# Substitutions in a minibinder against a MarR family regulator

The target, a DNA-binding MarR family transcriptional regulator from Actinomycetes: MTEGPLASPGFWLHHAALRWRAELDRRLREVGLTPTQFLLLASTGWVEHTQGAPTQQQVAQTAGADRMMTSKVVKNLEDAGLLRRTPDPSDARAYRLQLTPAGRRTARKAIAIAAELDKELFGDNPASLRDMLQAIAEG

The starting binder, 76 residues long: SDEIRRILEELKATLAQAEEAAGGDKNAQEAVSEMRFLRSLLYDAFKNGDFDPGNEEADLRELHAAAKELLAKLRQ

Computed backbone of the complex, before any changes:
Amino acid sequence: MTEGPLASPGFWLHHAALRWRAELDRRLREVGLTPTQFLLLASTGWVEHTQGAPTQQQVAQTAGADRMMTSKVVKNLEDAGLLRRTPDPSDARAYRLQLTPAGRRTARKAIAIAAELDKELFGDNPASLRDMLQAIAEG
Amino acid sequence: SDEIRRILEELKATLAQAEEAAGGDKNAQEAVSEMRFLRSLLYDAFKNGDFDPGNEEADLRELHAAAKELLAKLRQ
């Protein structure tokens, strides 16, 4: 390997993601969330705002989270009073998710924390980097 | 305060104009939707007396500036 792993964008993407998540985890202690809890909480609010109360599957897909992890974390967020589950009117075996008022406050604070971290790591105007990463993630 | 309320209302109007100007531009419509979501969270904080002027006023002003920039680009 003539240039080694340091020439690979994939190598640096991996390390950048690890650092981003570790920094996010540390800062989210201020609001009592893990990064996974944050991603699921924020994704619930986003899908709720754009499409109406989401299913757990929609939230998991938006957050990039595994289905089994999503189910456990959603229950923990509900137990913490940050979201609630209501029966899906179109499917009696399914639930729709909504943020509670406390969940909306917590999401607002966590989103601001994440935005500040993004600014520190990626600068004030990361539009071209964001577009590239989004294109890769969406394939 | 009256200043924060004014900015929230100006932002709402700017985003409505940006939505109209965006038309069928899917990327622009998505950007407007994202900004509306963020505005809704800041509006809730303001409405409920939970708005932090030390930190969240800057967030609101940045969002408003971004919305104006988007609108200007859409109108060229």

The starting binder lays its second helix across a helical surface of the target. Binder Phe37 sits among target Gly45, Trp46, His49 and Ile111, while binder Ser33 and Glu34 also touch Trp46. Nearby, target Arg104, Arg105 and Arg108 form a positively charged patch, met by binder Leu41, Asp44, Ala45, Asp50 and Glu56.

Every structure here is predicted, and every outcome is inferred from those predictions without measurement. All substitutions are made in the binder, on the best design so far, and carry forward only if they rank better.

## Design 1

What does p.Leu41Gln, in helix 2, do to the complex?

Result: It ranks worse. Leu41 rests against target Arg108, whereas the glutamine variant cannot be placed reliably on the target. An arginine has a hydrocarbon stem beneath its charged tip, and leucine probably suits that stem better than a polar amide does.

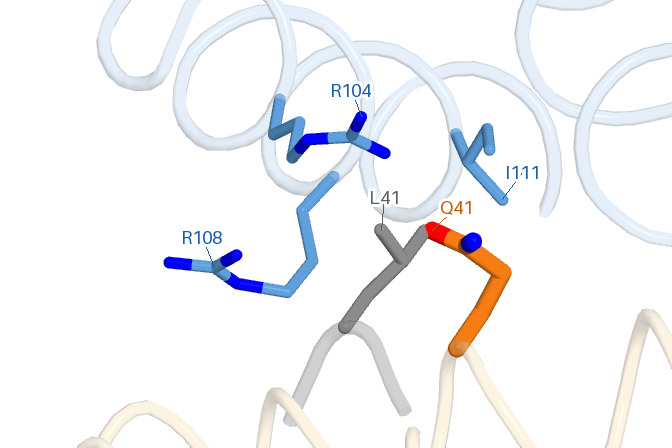
The p.Leu41Gln site, with the old side chain gray, the new one orange, and target Arg104, Arg108 and Ile111 blue. Dashes in these pictures mark polar contacts in a single prediction; the description keeps to bonds found in a majority of the models.

## Design 2

How does p.Ser33Val, earlier in the same helix, fare?

Result: It is predicted to stabilize the complex and is carried forward. Both residues touch target Trp46, but valine plausibly offers the indole ring a better nonpolar surface. The binder also shifts: its Lys26 gains a salt bridge to target Asp131, and its Asn27 reaches target Asn125 and Ala127. In exchange, binder Glu34 leaves Trp46, Phe37 loses a backbone hydrogen bond to target His49, and Asp44 loses its salt bridge to target Arg104.

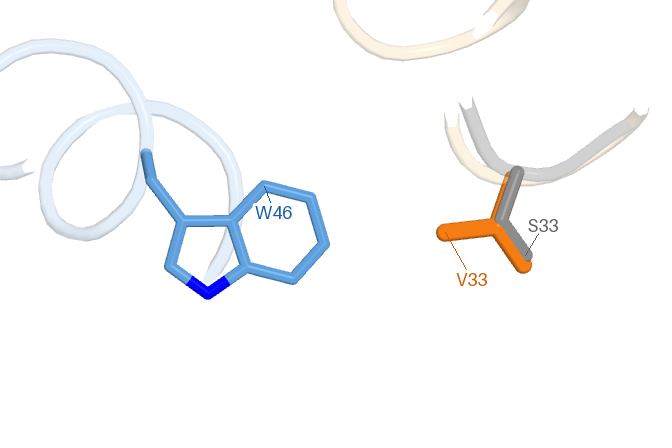
The p.Ser33Val site beside target Trp46, with the old binder laid onto the new pose.

## Design 3

What follows from placing a negative charge in helix 2 with p.Leu41Asp?

Result: The design ranks far worse. Leucine's contact with target Arg108 gives way to a model with no dependable binding position. An acid might seem a natural partner for arginine, but the short aspartate probably puts its charge where nonpolar packing is needed.

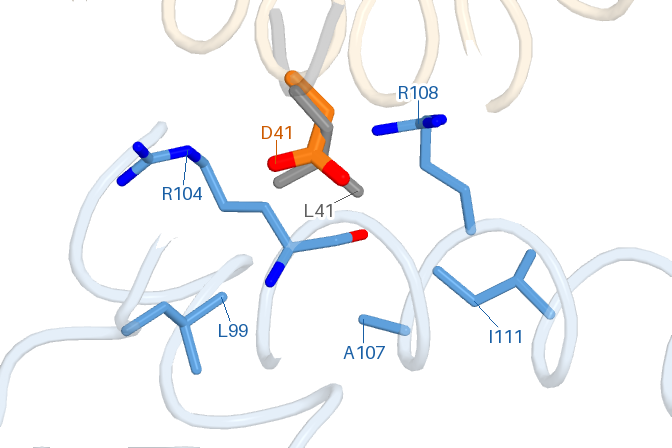
The p.Leu41Asp variant on the earlier pose, near target Arg104, Ala107, Arg108 and Ile111.

## Design 4

How does an aromatic ring in helix 3, p.Glu56Tyr, affect the ranking?

Result: It ranks worse. Glu56 forms salt bridges with target Arg105 and Arg108, and with tyrosine the binder's placement is uncertain. A neutral ring cannot reproduce those charge pairs, which likely accounts for the loss.

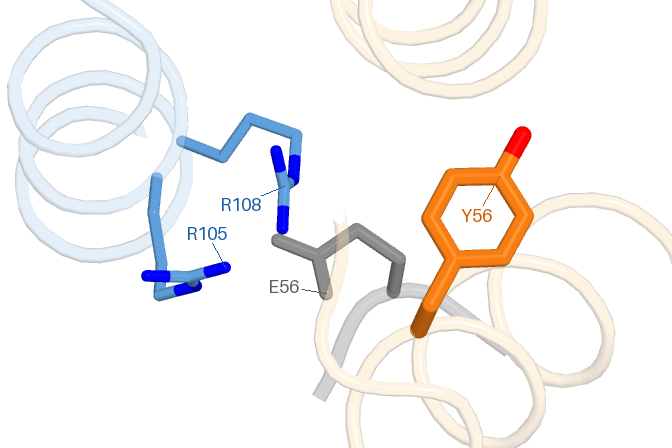
The p.Glu56Tyr variant on the earlier pose, with target Arg105 and Arg108.

## Design 5

What happens with p.Asp52Gly, in the loop before helix 3?

Result: The substitution is predicted to destabilize the complex. Asp52 pairs with target Arg105, and the glycine variant finds no convincing fit. Glycine removes the carboxylate and allows more backbone freedom, and either effect could contribute.

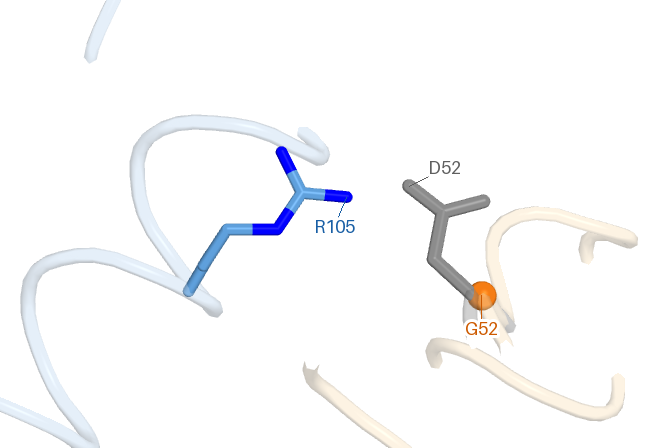
The p.Asp52Gly variant overlaid on the earlier pose, beside target Arg105.

## Design 6

Where does p.Glu56Trp rank against the best design so far?

Result: Far worse. Glutamate's salt bridges to target Arg105 and Arg108 are no longer possible, and no trustworthy arrangement emerges. Tryptophan can stack against arginine, but here that seems a poor replacement for an opposite charge.

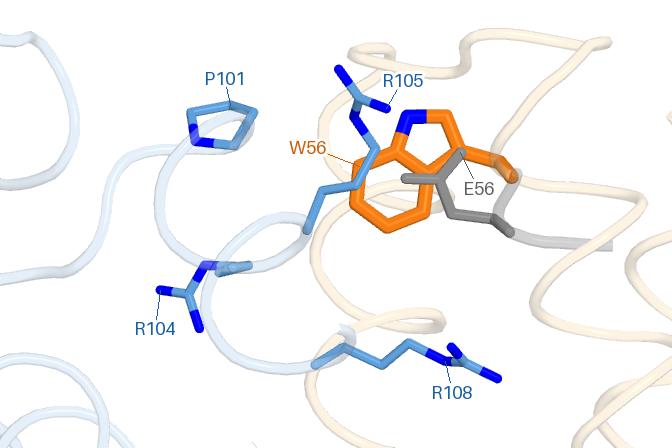
The p.Glu56Trp site with target Pro101, Arg104, Arg105 and Arg108.

## Design 7

What is the effect of exchanging acid for amide with p.Glu56Gln?

Result: It is predicted to destabilize the complex greatly. Glutamate bridges target Arg105 and Arg108, while glutamine leaves the binding geometry unresolved. Because the two side chains have nearly the same shape, the comparison points to charge as the important property.

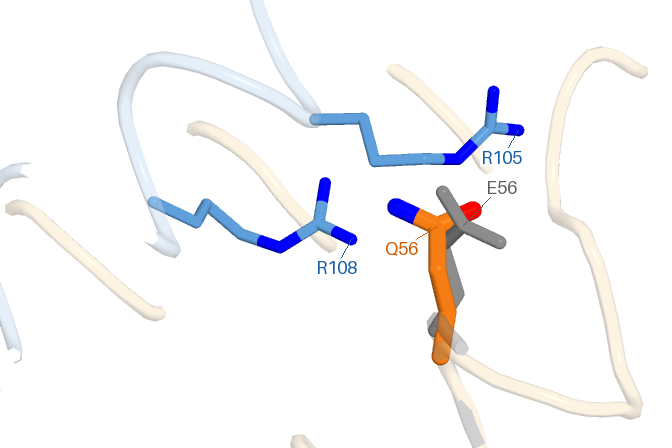
The p.Glu56Gln variant set on the earlier pose, near target Arg105 and Arg108.

## Design 8

How does the complex respond to p.Phe37Glu, midway along helix 2?

Result: This design ranks far worse. Phe37 nestles among target Gly45, Trp46, His49 and Ile111, and the variant has no well-defined position. Glutamate probably fails to cover this largely nonpolar surface and pays a penalty for shedding water there.

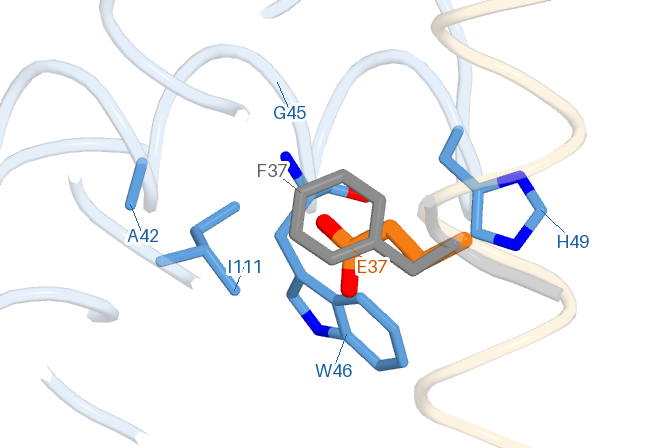
The p.Phe37Glu variant on the earlier pose, among target Gly45, Trp46, His49 and Ile111.

## Design 9

What about a different ring at that position, p.Phe37His?

Result: A large destabilization is predicted. Phenylalanine's fit against target Gly45, Trp46, His49 and Ile111 is replaced by an unreliable placement. Histidine is smaller and more polar, which suggests that this site needs hydrophobic bulk and that a ring alone is insufficient.

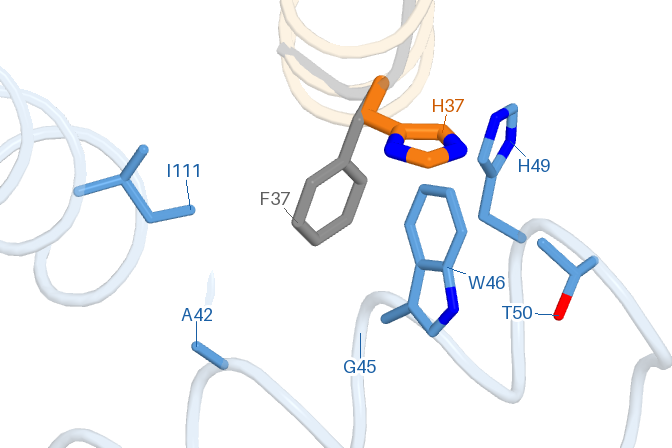
The p.Phe37His variant on the earlier pose, with target Gly45, Trp46, His49, Thr50 and Ile111.

## Design 10

How does p.Pro53Asp, at the start of helix 3, compare?

Result: It ranks worse. Neither residue makes a lasting contact with the target, yet the binder shifts. Its Lys26 and Asn27 lose the contacts gained in design 2, while its Glu34, Phe37 and Asp44 recover theirs. Proline may help set the local backbone shape, though no direct contact explains the result.

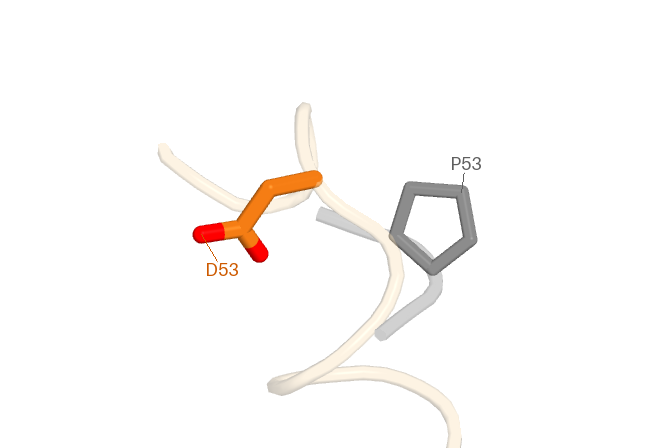
The p.Pro53Asp site, with the old binder laid onto the new pose and no target residue close enough to draw.

## Design 11

What does a larger side chain late in helix 2, p.Ala45Leu, do?

Result: It ranks better and becomes the best design so far. Alanine only grazes target Arg104, whereas leucine lies against Pro101, Arg104 and Arg105, probably filling unused space. Binder Leu41, Asp44 and Asp50 also gain interactions with these arginines, although binder Asn55 leaves Arg105 and Glu56 loses its bridge to target Arg108.

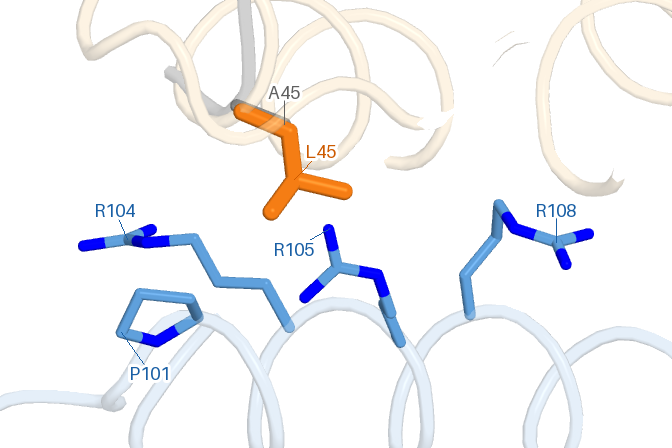
The p.Ala45Leu site facing target Pro101, Arg104, Arg105 and Arg108.

## Design 12

How does a polar residue of similar size, p.Leu45Asn, fare there?

Result: It is predicted to stabilize the complex greatly, so Asn45 is carried forward. Asparagine gives up leucine's contact with target Arg105 but still touches Pro101 and Arg104, adding hydrogen bonds to the Pro101 backbone and to Arg104. An amide both donates and accepts hydrogen bonds, which likely suits these partners. Elsewhere, binder Glu56 regains its bridge to target Arg108, Asp52 settles against target Arg105, and Asp44 loses its salt bridge.

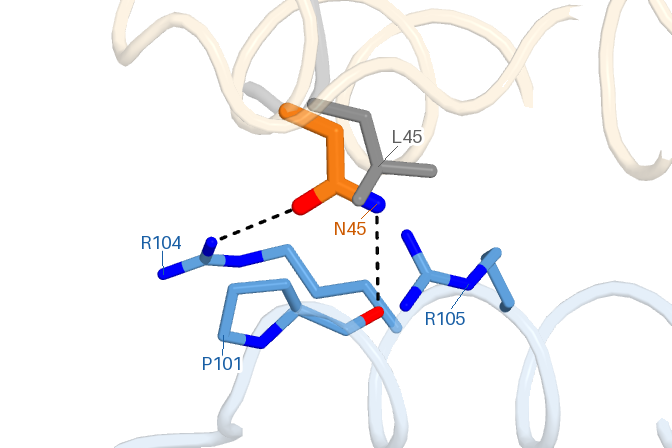
The p.Leu45Asn site with target Pro101, Arg104 and Arg105.

## Design 13

What comes of combining p.Leu42Trp in helix 2 with p.Asp52Ala in the loop?

Result: The pair ranks far worse. Leu42 touches target Arg108 and Asp52 touches target Arg105, but neither replacement holds a consistent contact. Binder Asn27 also loses its hydrogen bond to target Ala127, and Glu56 its packing against target Arg105. Tryptophan may be too bulky and alanine may lack a useful charge, but their effects cannot be separated.

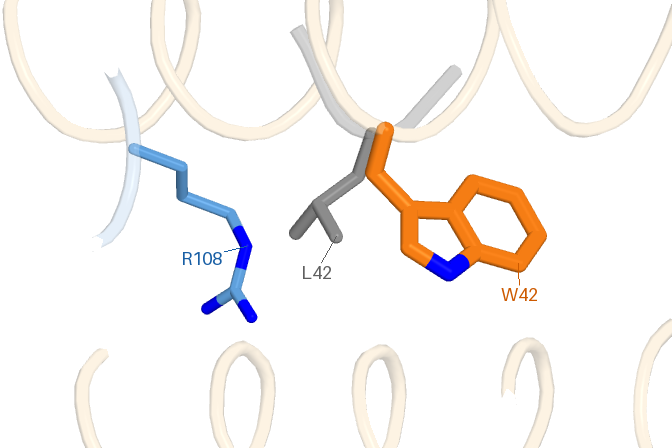
The p.Leu42Trp site beside target Arg108.

## Design 14

What happens when p.Asp44Gly removes a side chain from helix 2?

Result: The ranking is essentially unchanged, and Asp44 stays. Aspartate leans on target Arg104, while glycine only brushes it. That contact apparently contributes little in this design.

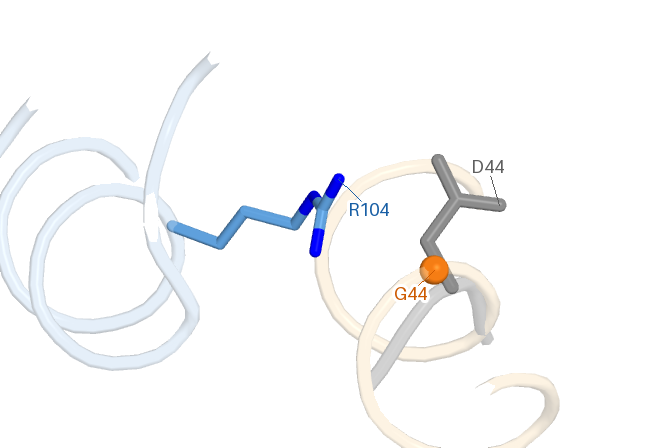
The p.Asp44Gly site next to target Arg104.

## Design 15

How do p.Glu30Arg and p.Phe37Ser, both in helix 2, perform together?

Result: They are predicted to destabilize the complex severely. Beforehand, Glu30 pairs with target Arg130 and Phe37 occupies the site around target Trp46; afterward, the binder has no credible placement. Arginine could repel Arg130, and serine would leave the aromatic site mostly empty. The latter agrees with designs 8 and 9, but neither substitution is tested alone.

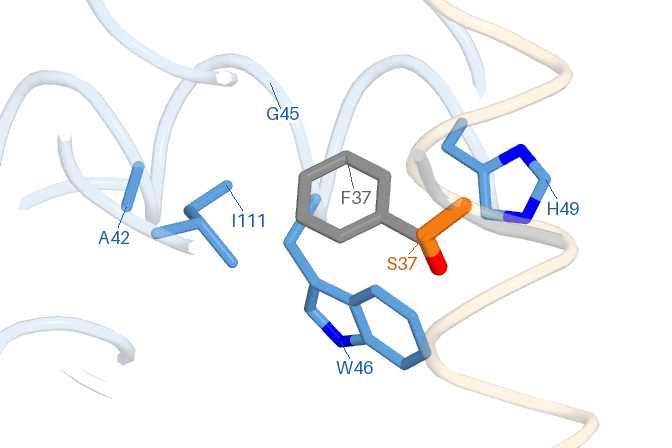
The p.Phe37Ser substitution on the earlier pose, among target Gly45, Trp46, His49 and Ile111.

## Design 16

Where does p.Asn27Ile in helix 2, together with p.Glu56Asp in helix 3, rank?

Result: It ranks worse. Ile27 still touches target Asn125 but loses asparagine's packing against target Ala127 and the hydrogen bond to its backbone. Asp56 keeps the salt bridges to target Arg105 and Arg108. The contacts make position 27 the likelier cause, although a cost from the shorter acid cannot be excluded.

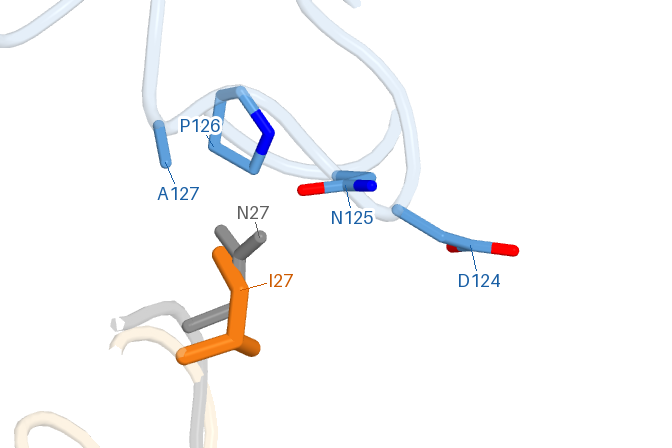
The p.Asn27Ile site with target Asp124, Asn125, Pro126 and Ala127.

## Design 17

What is the joint effect of p.Glu30Asp and p.Glu34Leu, one helical turn apart?

Result: The pair is predicted to stabilize the complex, and both are kept. Asp30 retains the salt bridge to target Arg130, though not the packing, and no longer sits close to the like charge of target Asp131. Glu34 has no persistent contact, while Leu34 lightly touches target Ile111 and Ala115. Reduced repulsion, added nonpolar contact or both could explain the gain.

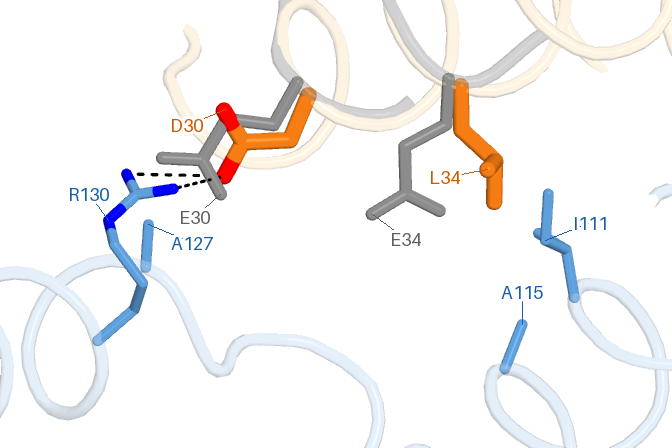
The p.Glu30Asp and p.Glu34Leu sites with target Ile111, Ala115, Ala127 and Arg130.

## Design 18

What if p.Asp44Gln and p.Asn45Asp move a negative charge one position along helix 2?

Result: The design ranks worse. Gln44 touches target Arg104 as aspartate does. Asp45 forms a salt bridge with that arginine but gives up asparagine's packing and hydrogen bonds at target Pro101 and Arg104. Binder Asp50 also gains a bridge to Arg104, while Leu41 loses target Ala107 and Glu56 its bridge to target Arg105. Aspartate's inability to donate a hydrogen bond is a plausible cause, though the substitutions are not tested separately.

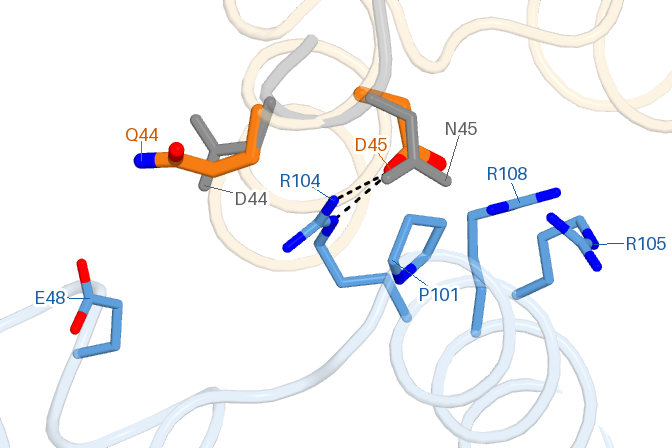
The p.Asn45Asp and p.Asp44Gln sites with target Pro101, Arg104, Arg105 and Arg108.

## What the predictions favor

Design 17 is the best overall and ranks far better than the start. It carries p.Glu30Asp, p.Ser33Val, p.Glu34Leu and p.Ala45Asn.

Its sequence: SDEIRRILEELKATLAQAEEAAGGDKNAQDAVVLMRFLRSLLYDNFKNGDFDPGNEEADLRELHAAAKELLAKLRQ

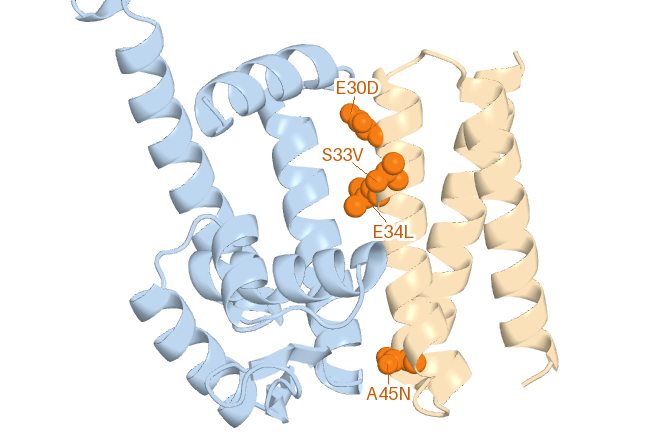
The final complex, with the target pale blue, the binder pale orange, and side chains that differ from the start as orange spheres.

The predictions favor a binder with a nonpolar face on helix 2: phenylalanine at 37 for target Gly45, Trp46, His49 and Ile111, valine at 33 against target Trp46, and leucine at 41 along target Arg108. Every polar or charged replacement tried at 37 or 41 ranks worse.

Hydrogen-bonding amides flank that face. Binder Asn45 is preferred for target Pro101 and Arg104, and Asn27 appears to suit the backbone of target Ala127. Acids meet the target's arginines, with binder Glu56 at Arg105 and Arg108, Asp52 at Arg105, and Asp30 at Arg130. Binder position 44 tolerates losing its side chain.

The changes to avoid are neutralizing binder position 56, removing the acid at 52, and exchanging Pro53 for aspartate. Bulk at 42 and an acid at 45 also look unfavorable, although those inferences, like the preferences at 27, 30 and 34, rest only on paired substitutions.